Client: My target is the ferric uptake regulation protein from Bacillota, or possibly one domain of it.

Target sequence: MAEYETKQKRILLDFLRAHPDRGFSVEELYSALCEAGPIEQVPGKSTIYRFIPKLVSEGLVKRFSGEHGRQFAYQIVSCDHCDAHLHLKCTACGGLYHMDHAVSERIMNEVLSRSNFSLDEKETVLFGVCNGCKERRKE

Starting minibinder: MSPADADRIIDLLMPALGDYDLHAVAVAMDNLSDDDFVREVRRIMRNTPGAAEYVARVEQIIREANQ

Predicted starting complex, target first:
Amino acid sequence: MAEYETKQKRILLDFLRAHPDRGFSVEELYSALCEAGPIEQVPGKSTIYRFIPKLVSEGLVKRFSGEHGRQFAYQIVSCDHCDAHLHLKCTACGGLYHMDHAVSERIMNEVLSRSNFSLDEKETVLFGVCNGCKERRKE
Amino acid sequence: MSPADADRIIDLLMPALGDYDLHAVAVAMDNLSDDDFVREVRRIMRNTPGAAEYVARVEQIIREANQ
């Protein structure tokens, strides 16, 4: 479905795309935008709170719990044409990785068949430690 | 209500509400009349310590915006 993109939604996406290895709370996002650009072009916090759920539902941004459980962090999904994927977040380095599409499908189907539960891939992020971080810790 | 007034309300409620509720407040401001919005804020904050003071301050911001 074609949507009218507002300039403010584009500003949010462009900023997140410039920082693909980091998640931002809404407050962090607002503060960083104020520091980076012309203030008259910065979306207000109320606008950010209104638009971010749409970006999550469109699969452009992943949402996950912040440190204190009251704030979410939001991080860009770096694939423009990804099929449905589960995502993996490394708790050591913060990296957000795509699970292979075929593996994602198998996991989602297994959970559906075995637990009668349909995973919401747009809202689901699996936390763990990437192999690179595990190898560094063995030193 | 102006965008600046909406931001004032978000800033006011941010210490008391988590992001889930702040998203709901932002959507409500965009979609509801002032009276219905205040009612929705009251509902969202029903178990929040100091809710009455927060709601009163929201009402004050709305009154100032309508002058």

Where do they meet?

Consultant: The site includes a target helix bearing K45, S46, Y49, R50 and P53, and strands bearing R63, F72 and Y74. The binder faces it with helices 1 and 2. All structures and binding effects here are computed rather than measured.

Client: Binder Y20, in helix 2, rests against target F72. Does the replacement Y20R make the binder less sticky?

Consultant: No, it is predicted to become stickier. Arginine keeps the F72 contact but sits near the target's positive R63, so these contacts don't explain the gain. This becomes the working design, the base and benchmark for subsequent replacements.

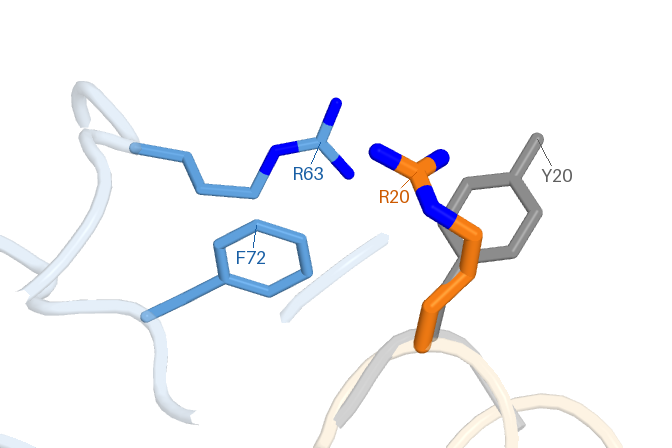
Y20R, with the old side chain gray, the new one orange, and target R63 and F72 blue. These views use one predicted model apiece and draw its polar contacts as dashes; the discussion ignores those that don't recur across predictions.

Client: H23, in helix 2, touches target Y49, I52 and P53, and hydrogen-bonds to Y74 and the Y49 backbone. Does H23Y make the binder stick better?

Consultant: Yes, predicted binding improves greatly. Tyrosine loses the backbone bond, keeps the other contacts and hydrogen-bonds to target R63. Its larger ring probably spans the gap between helix and strands better. The working design now carries Y20R and H23Y.

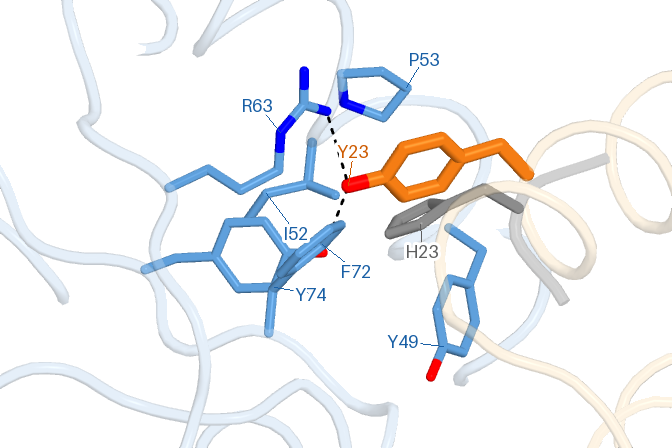
H23Y among target Y49, I52, P53, R63, F72 and Y74.

Client: L22, in helix 2, lies against target Y49. Before I order L22R, does it hurt binding?

Consultant: No, it's predicted to be essentially neutral. Arginine hydrogen-bonds to Y49 and forms a salt bridge with target E27, but binder I10 and D19 lose their packing against Y49, perhaps cancelling the gain. L22 stays.

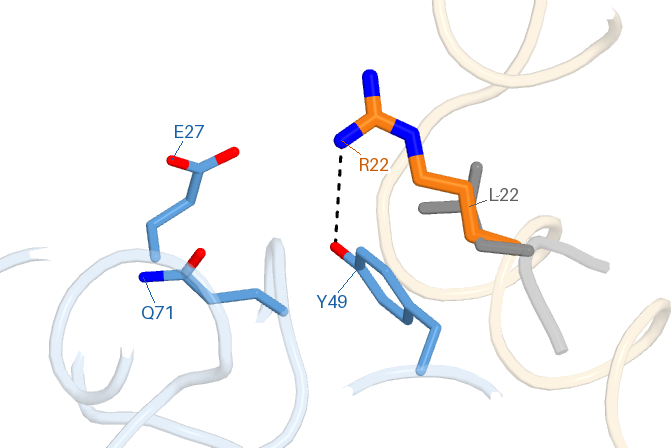
L22R with target E27, Y49 and Q71.

Client: M14, in helix 1, contacts target E27 and Y49. Does binding survive M14R intact?

Consultant: No, it weakens sharply in the model. Arginine keeps Y49 but leaves E27 and lies against target K45, where like charges may repel.

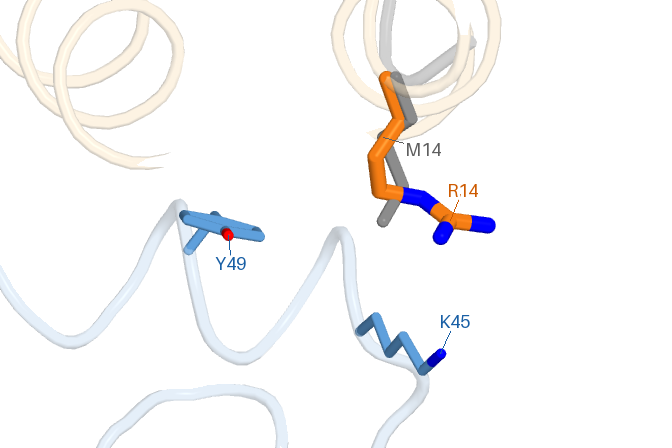
M14R with target K45 and Y49, the old binder overlaid on the new pose.

Client: A26, in helix 2, touches target Y49. Is the A26Q design less sticky?

Consultant: No, it is predicted to be about equally sticky. Glutamine adds a hydrogen bond to target S46 and contact with R50, which may only repay the cost of immobilizing a longer polar chain. A26 stays.

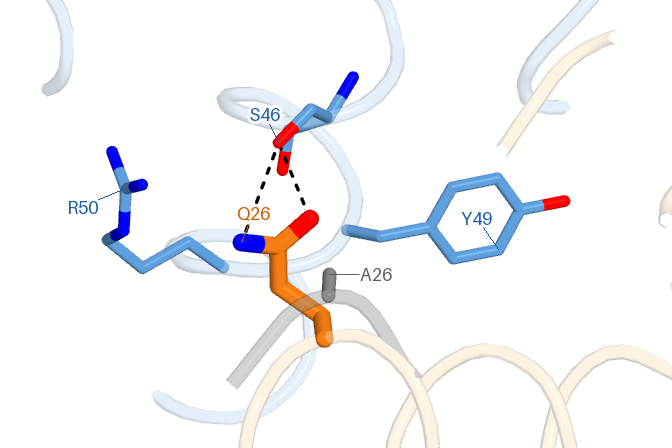
A26Q with target S46, Y49 and R50.

Client: Back to binder L22, against target Y49: does L22K improve binding?

Consultant: No, predicted binding gets worse. Lysine still touches Y49, and binder A26 gains target P53, but binder I10 and D19 again lose their Y49 packing. Lysine lacks arginine's new polar bonds, which may leave that loss uncompensated.

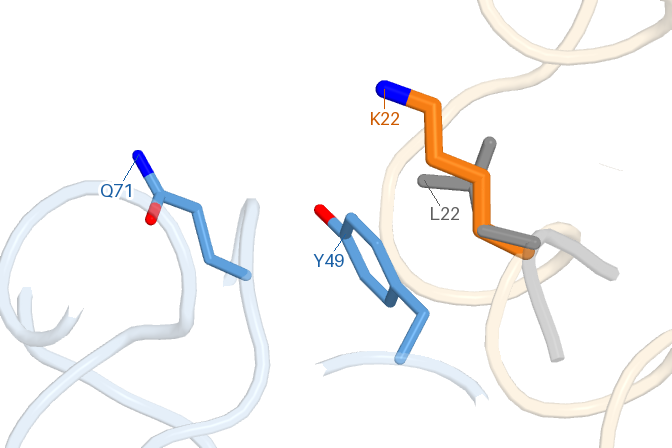
L22K with target Y49 and Q71.

Client: D7, in helix 1, touches target G44 and hydrogen-bonds to S46 and the backbone of K45 and S46. Does D7Q hurt?

Consultant: Yes, predicted binding suffers badly. Glutamine hydrogen-bonds to target S46 and T47 but loses the backbone bonds. A short, negative aspartate probably suits the exposed amides at the start of that helix better.

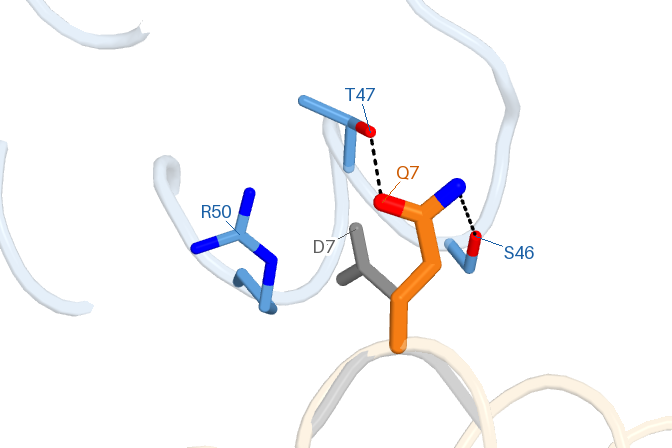
D7Q with target S46, T47 and R50, the old binder overlaid on the new pose.

Client: Does binding survive when D7Y replaces that same aspartate beside target G44, K45 and S46?

Consultant: No, it is predicted to weaken greatly. Tyrosine instead hydrogen-bonds to target E5 and leans on R50, while binder A6 and R20 gain target R50 and R70, respectively. Apparently none of this makes up for aspartate's charge and hydrogen bonds.

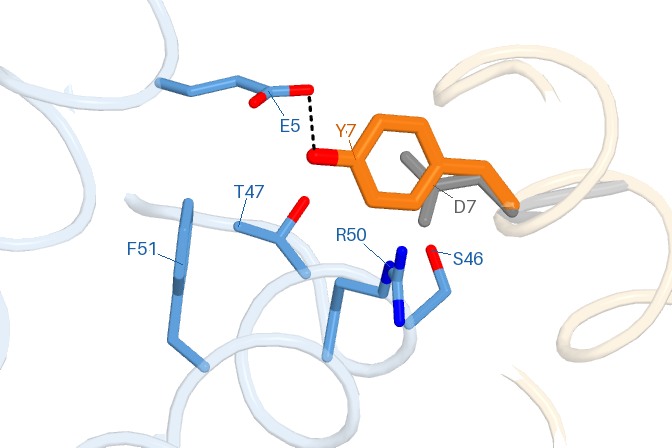
D7Y with target E5, S46, T47 and R50, the old binder overlaid on the new pose.

Client: In the working design, binder R20 touches target F72, lies near R63 and forms a salt bridge with E123. Is R20S less sticky?

Consultant: Yes, far less sticky, by prediction. Serine only grazes F72 and loses the salt bridge, suggesting that this position needs reach.

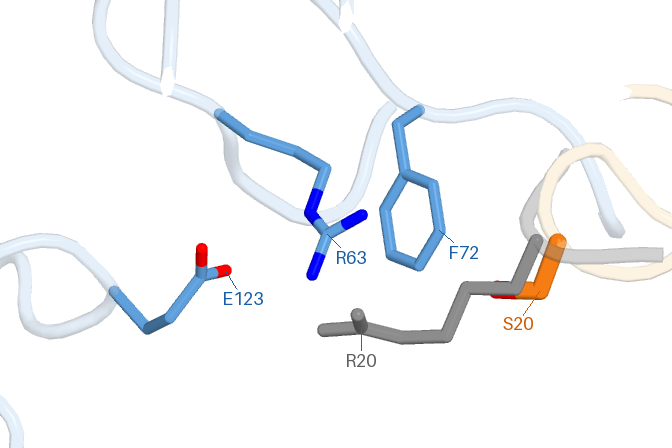
R20S with target R63, F72 and E123.

Client: A16, at the end of helix 1, just brushes target R70. Does A16M make the binder stick better?

Consultant: No, predicted binding stays roughly where it was. Methionine finds no stable partner on the target, so its extra bulk seems to go unused. A16 stays.

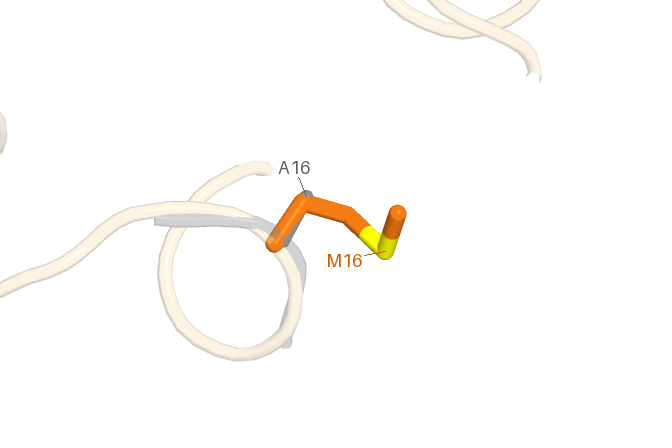
A16M, the old binder overlaid on the new pose, with no target residue close enough to draw.

Client: G18, in the loop between helices 1 and 2, has only glancing contact with target R70. Does G18V hurt?

Consultant: Yes, predicted binding suffers severely, and the binder can't be placed reliably, so there are no contacts to interpret. The turn may need backbone angles that glycine allows and branched valine resists.

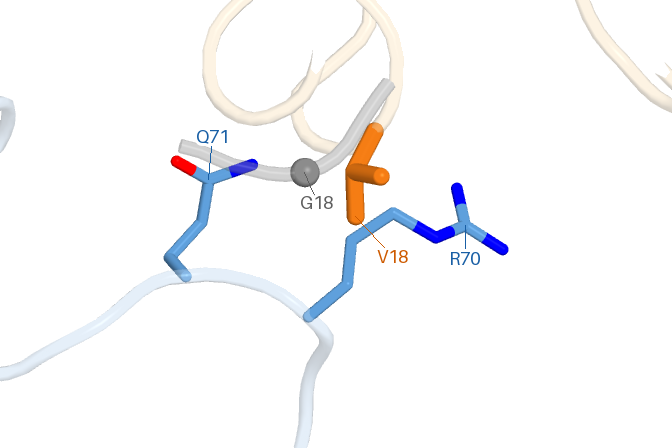
G18V overlaid on the earlier design's pose, with target R70 and Q71.

Client: Returning to binder M14, against target E27 and Y49, does binding survive M14K intact?

Consultant: No, modelled binding weakens greatly. Lysine forms a salt bridge with E27, and binder D7 gains contact with target K45, but position 14 loses Y49. Both positive replacements fare badly, suggesting that uncharged, hydrophobic methionine fits better near K45.

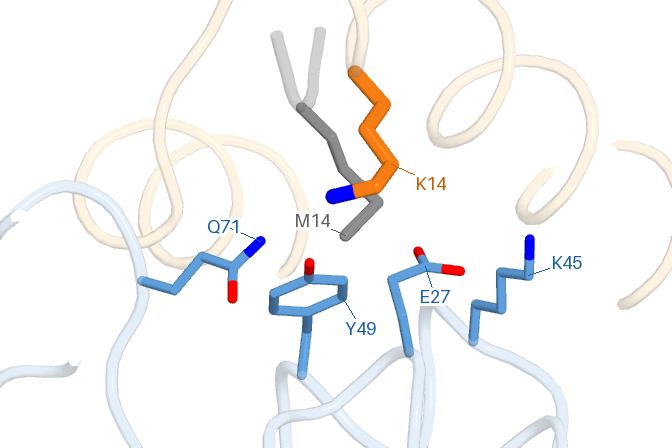
M14K with target E27, K45, Y49 and Q71.

Client: A6, in helix 1, scarcely reaches target S46. Does A6T make the binder less sticky?

Consultant: No, it's about equally sticky in the model. Threonine meets target R50, and binder R20 gains target R70 and Q71, but these contacts seem to add little. A6 stays.

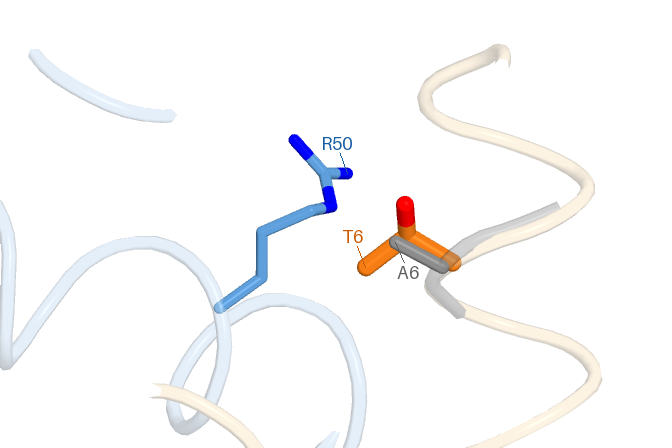
A6T with target R50, the old binder overlaid on the new pose.

Client: I10, in helix 1, sits against target S46 and Y49. Does I10T improve binding?

Consultant: No, predicted binding hardly moves. Threonine keeps both contacts, probably because it branches like isoleucine. I10 stays.

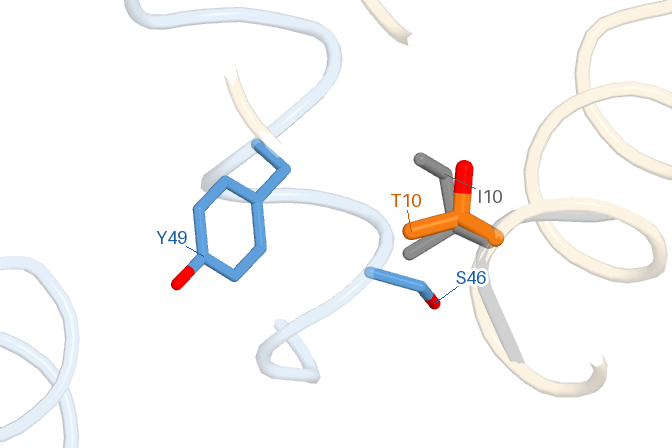
I10T with target S46 and Y49, the old binder overlaid on the new pose.

Client: Before A26E goes on the order sheet, does replacing this binder alanine against target Y49 hurt?

Consultant: Yes, predicted binding suffers greatly. Glutamate leaves Y49 for target R50 and P53 and forms a salt bridge with K54. Since neutral glutamine is tolerated, the cost may lie in partly burying a charge.

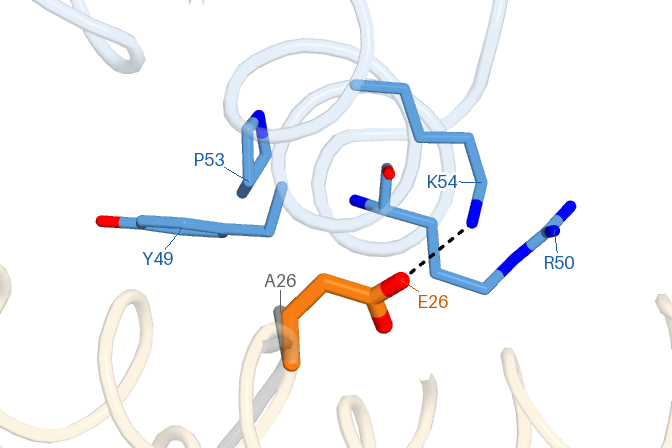
A26E with target Y49, R50, P53 and K54, the old binder overlaid on the new pose.

Client: Does binding survive A6P, at the binder position that skims target S46?

Consultant: No, it is predicted to weaken sharply. Proline also only skims S46, so contacts don't explain the loss. It lacks a backbone amide hydrogen and may distort helix 1 beside binder D7.

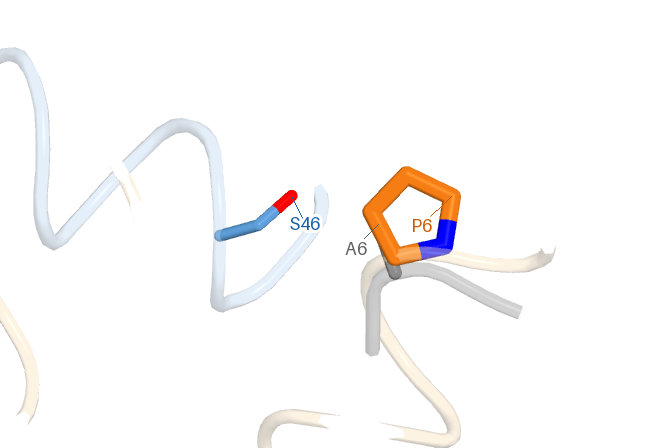
A6P with target S46.

Client: D19, starting helix 2, touches target Y49, Q71 and F72, and hydrogen-bonds to Y49, Y74 and the F72 backbone. Is D19E less sticky?

Consultant: Yes, it is expected to be less sticky. Glutamate still touches Y49 and Q71 but trades those hydrogen bonds for one to the target's V26 backbone. The charge is unchanged, so the extra length probably misplaces the carboxylate.

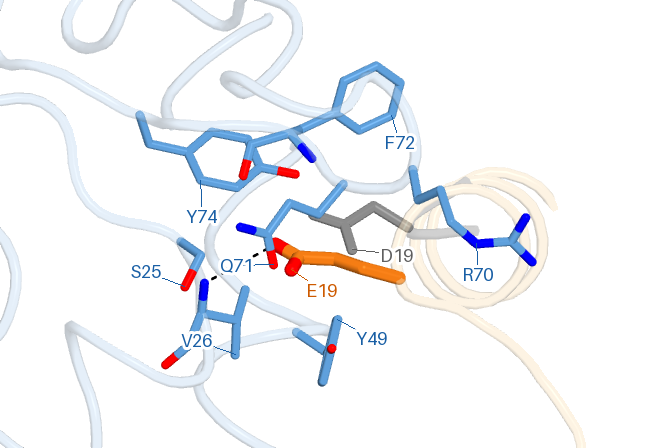
D19E with target V26, Y49, Q71, F72 and Y74.

Client: Binder Y23 nestles among target Y49, I52, P53 and R63, hydrogen-bonding to R63 and Y74. Does Y23L stick better?

Consultant: No, predicted binding is much worse. Leucine touches target Y49, P53 and F72 but loses I52 and the hydrogen bonds. Hydrophobicity alone seems insufficient without tyrosine's reach and hydroxyl.

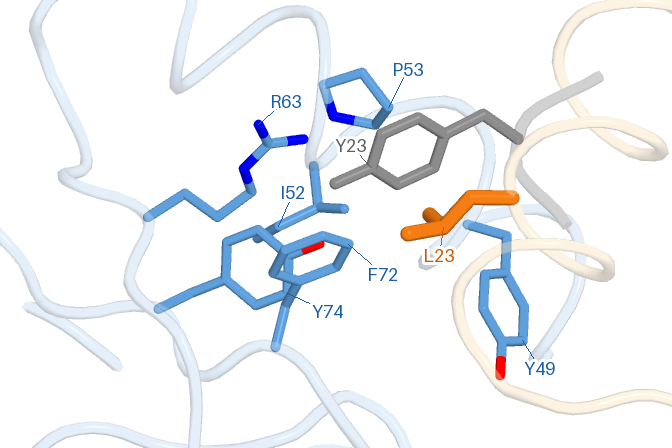
Y23L among target Y49, I52, P53, R63, F72 and Y74.

Client: D30, in helix 2, forms a salt bridge with target R50 and lies near the target's negative E5. Does D30Q hurt?

Consultant: No, it is actually predicted to help. Glutamine gives up R50, settles against target P53 and K54 and hydrogen-bonds to the K54 backbone, while binder A26 gains P53. Those contacts, with relief from repulsion by E5, may outweigh the lost salt bridge. D30Q joins the working design.

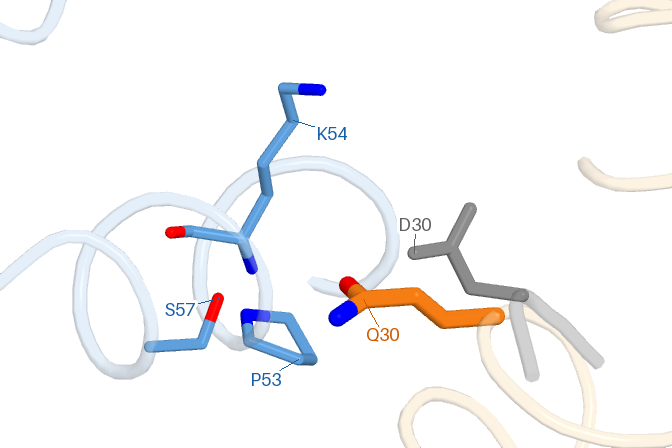
D30Q with target P53, K54 and S57, the old binder overlaid on the new pose.

Client: Which design is best overall?

Consultant: The one carrying Y20R, H23Y and D30Q. It is predicted to bind far better than the start, with a confidently modelled interface.

Its sequence: MSPADADRIIDLLMPALGDRDLYAVAVAMQNLSDDDFVREVRRIMRNTPGAAEYVARVEQIIREANQ

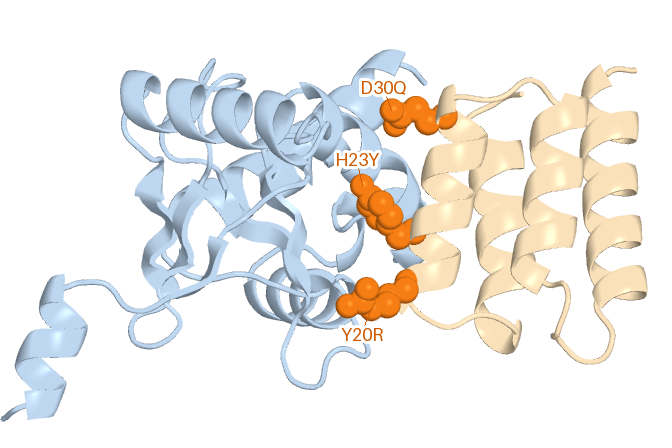
The final complex, target pale blue and binder pale orange, with the Y20R, H23Y and D30Q side chains as orange spheres.

Client: So what does this target want from a binder?

Consultant: On helix 2, the predictions favor tyrosine at 23, against target I52, P53, R63, F72 and Y74, and a short aspartate at 19, bonding to target Y49 and the F72 backbone. They favor neutral glutamine at 30, by target P53 and K54, and a long arginine at 20, which in the final model touches target F72 and hydrogen-bonds to S65 and the G69 backbone.

On helix 1, they favor aspartate at 7, which ends up bonding to target T47 and R50. Binder M14 and L22 provide hydrophobic cover for target Y49, as does binder I10, where threonine also serves.

The predictions argue against positive charge at binder position 14, lysine at 22 and glutamate at 26, and against lengthening 7 or 19 or shrinking 20 or 23. They also favor keeping glycine at 18 and avoiding proline at 6. A new salt bridge alone is no assurance of better predicted binding.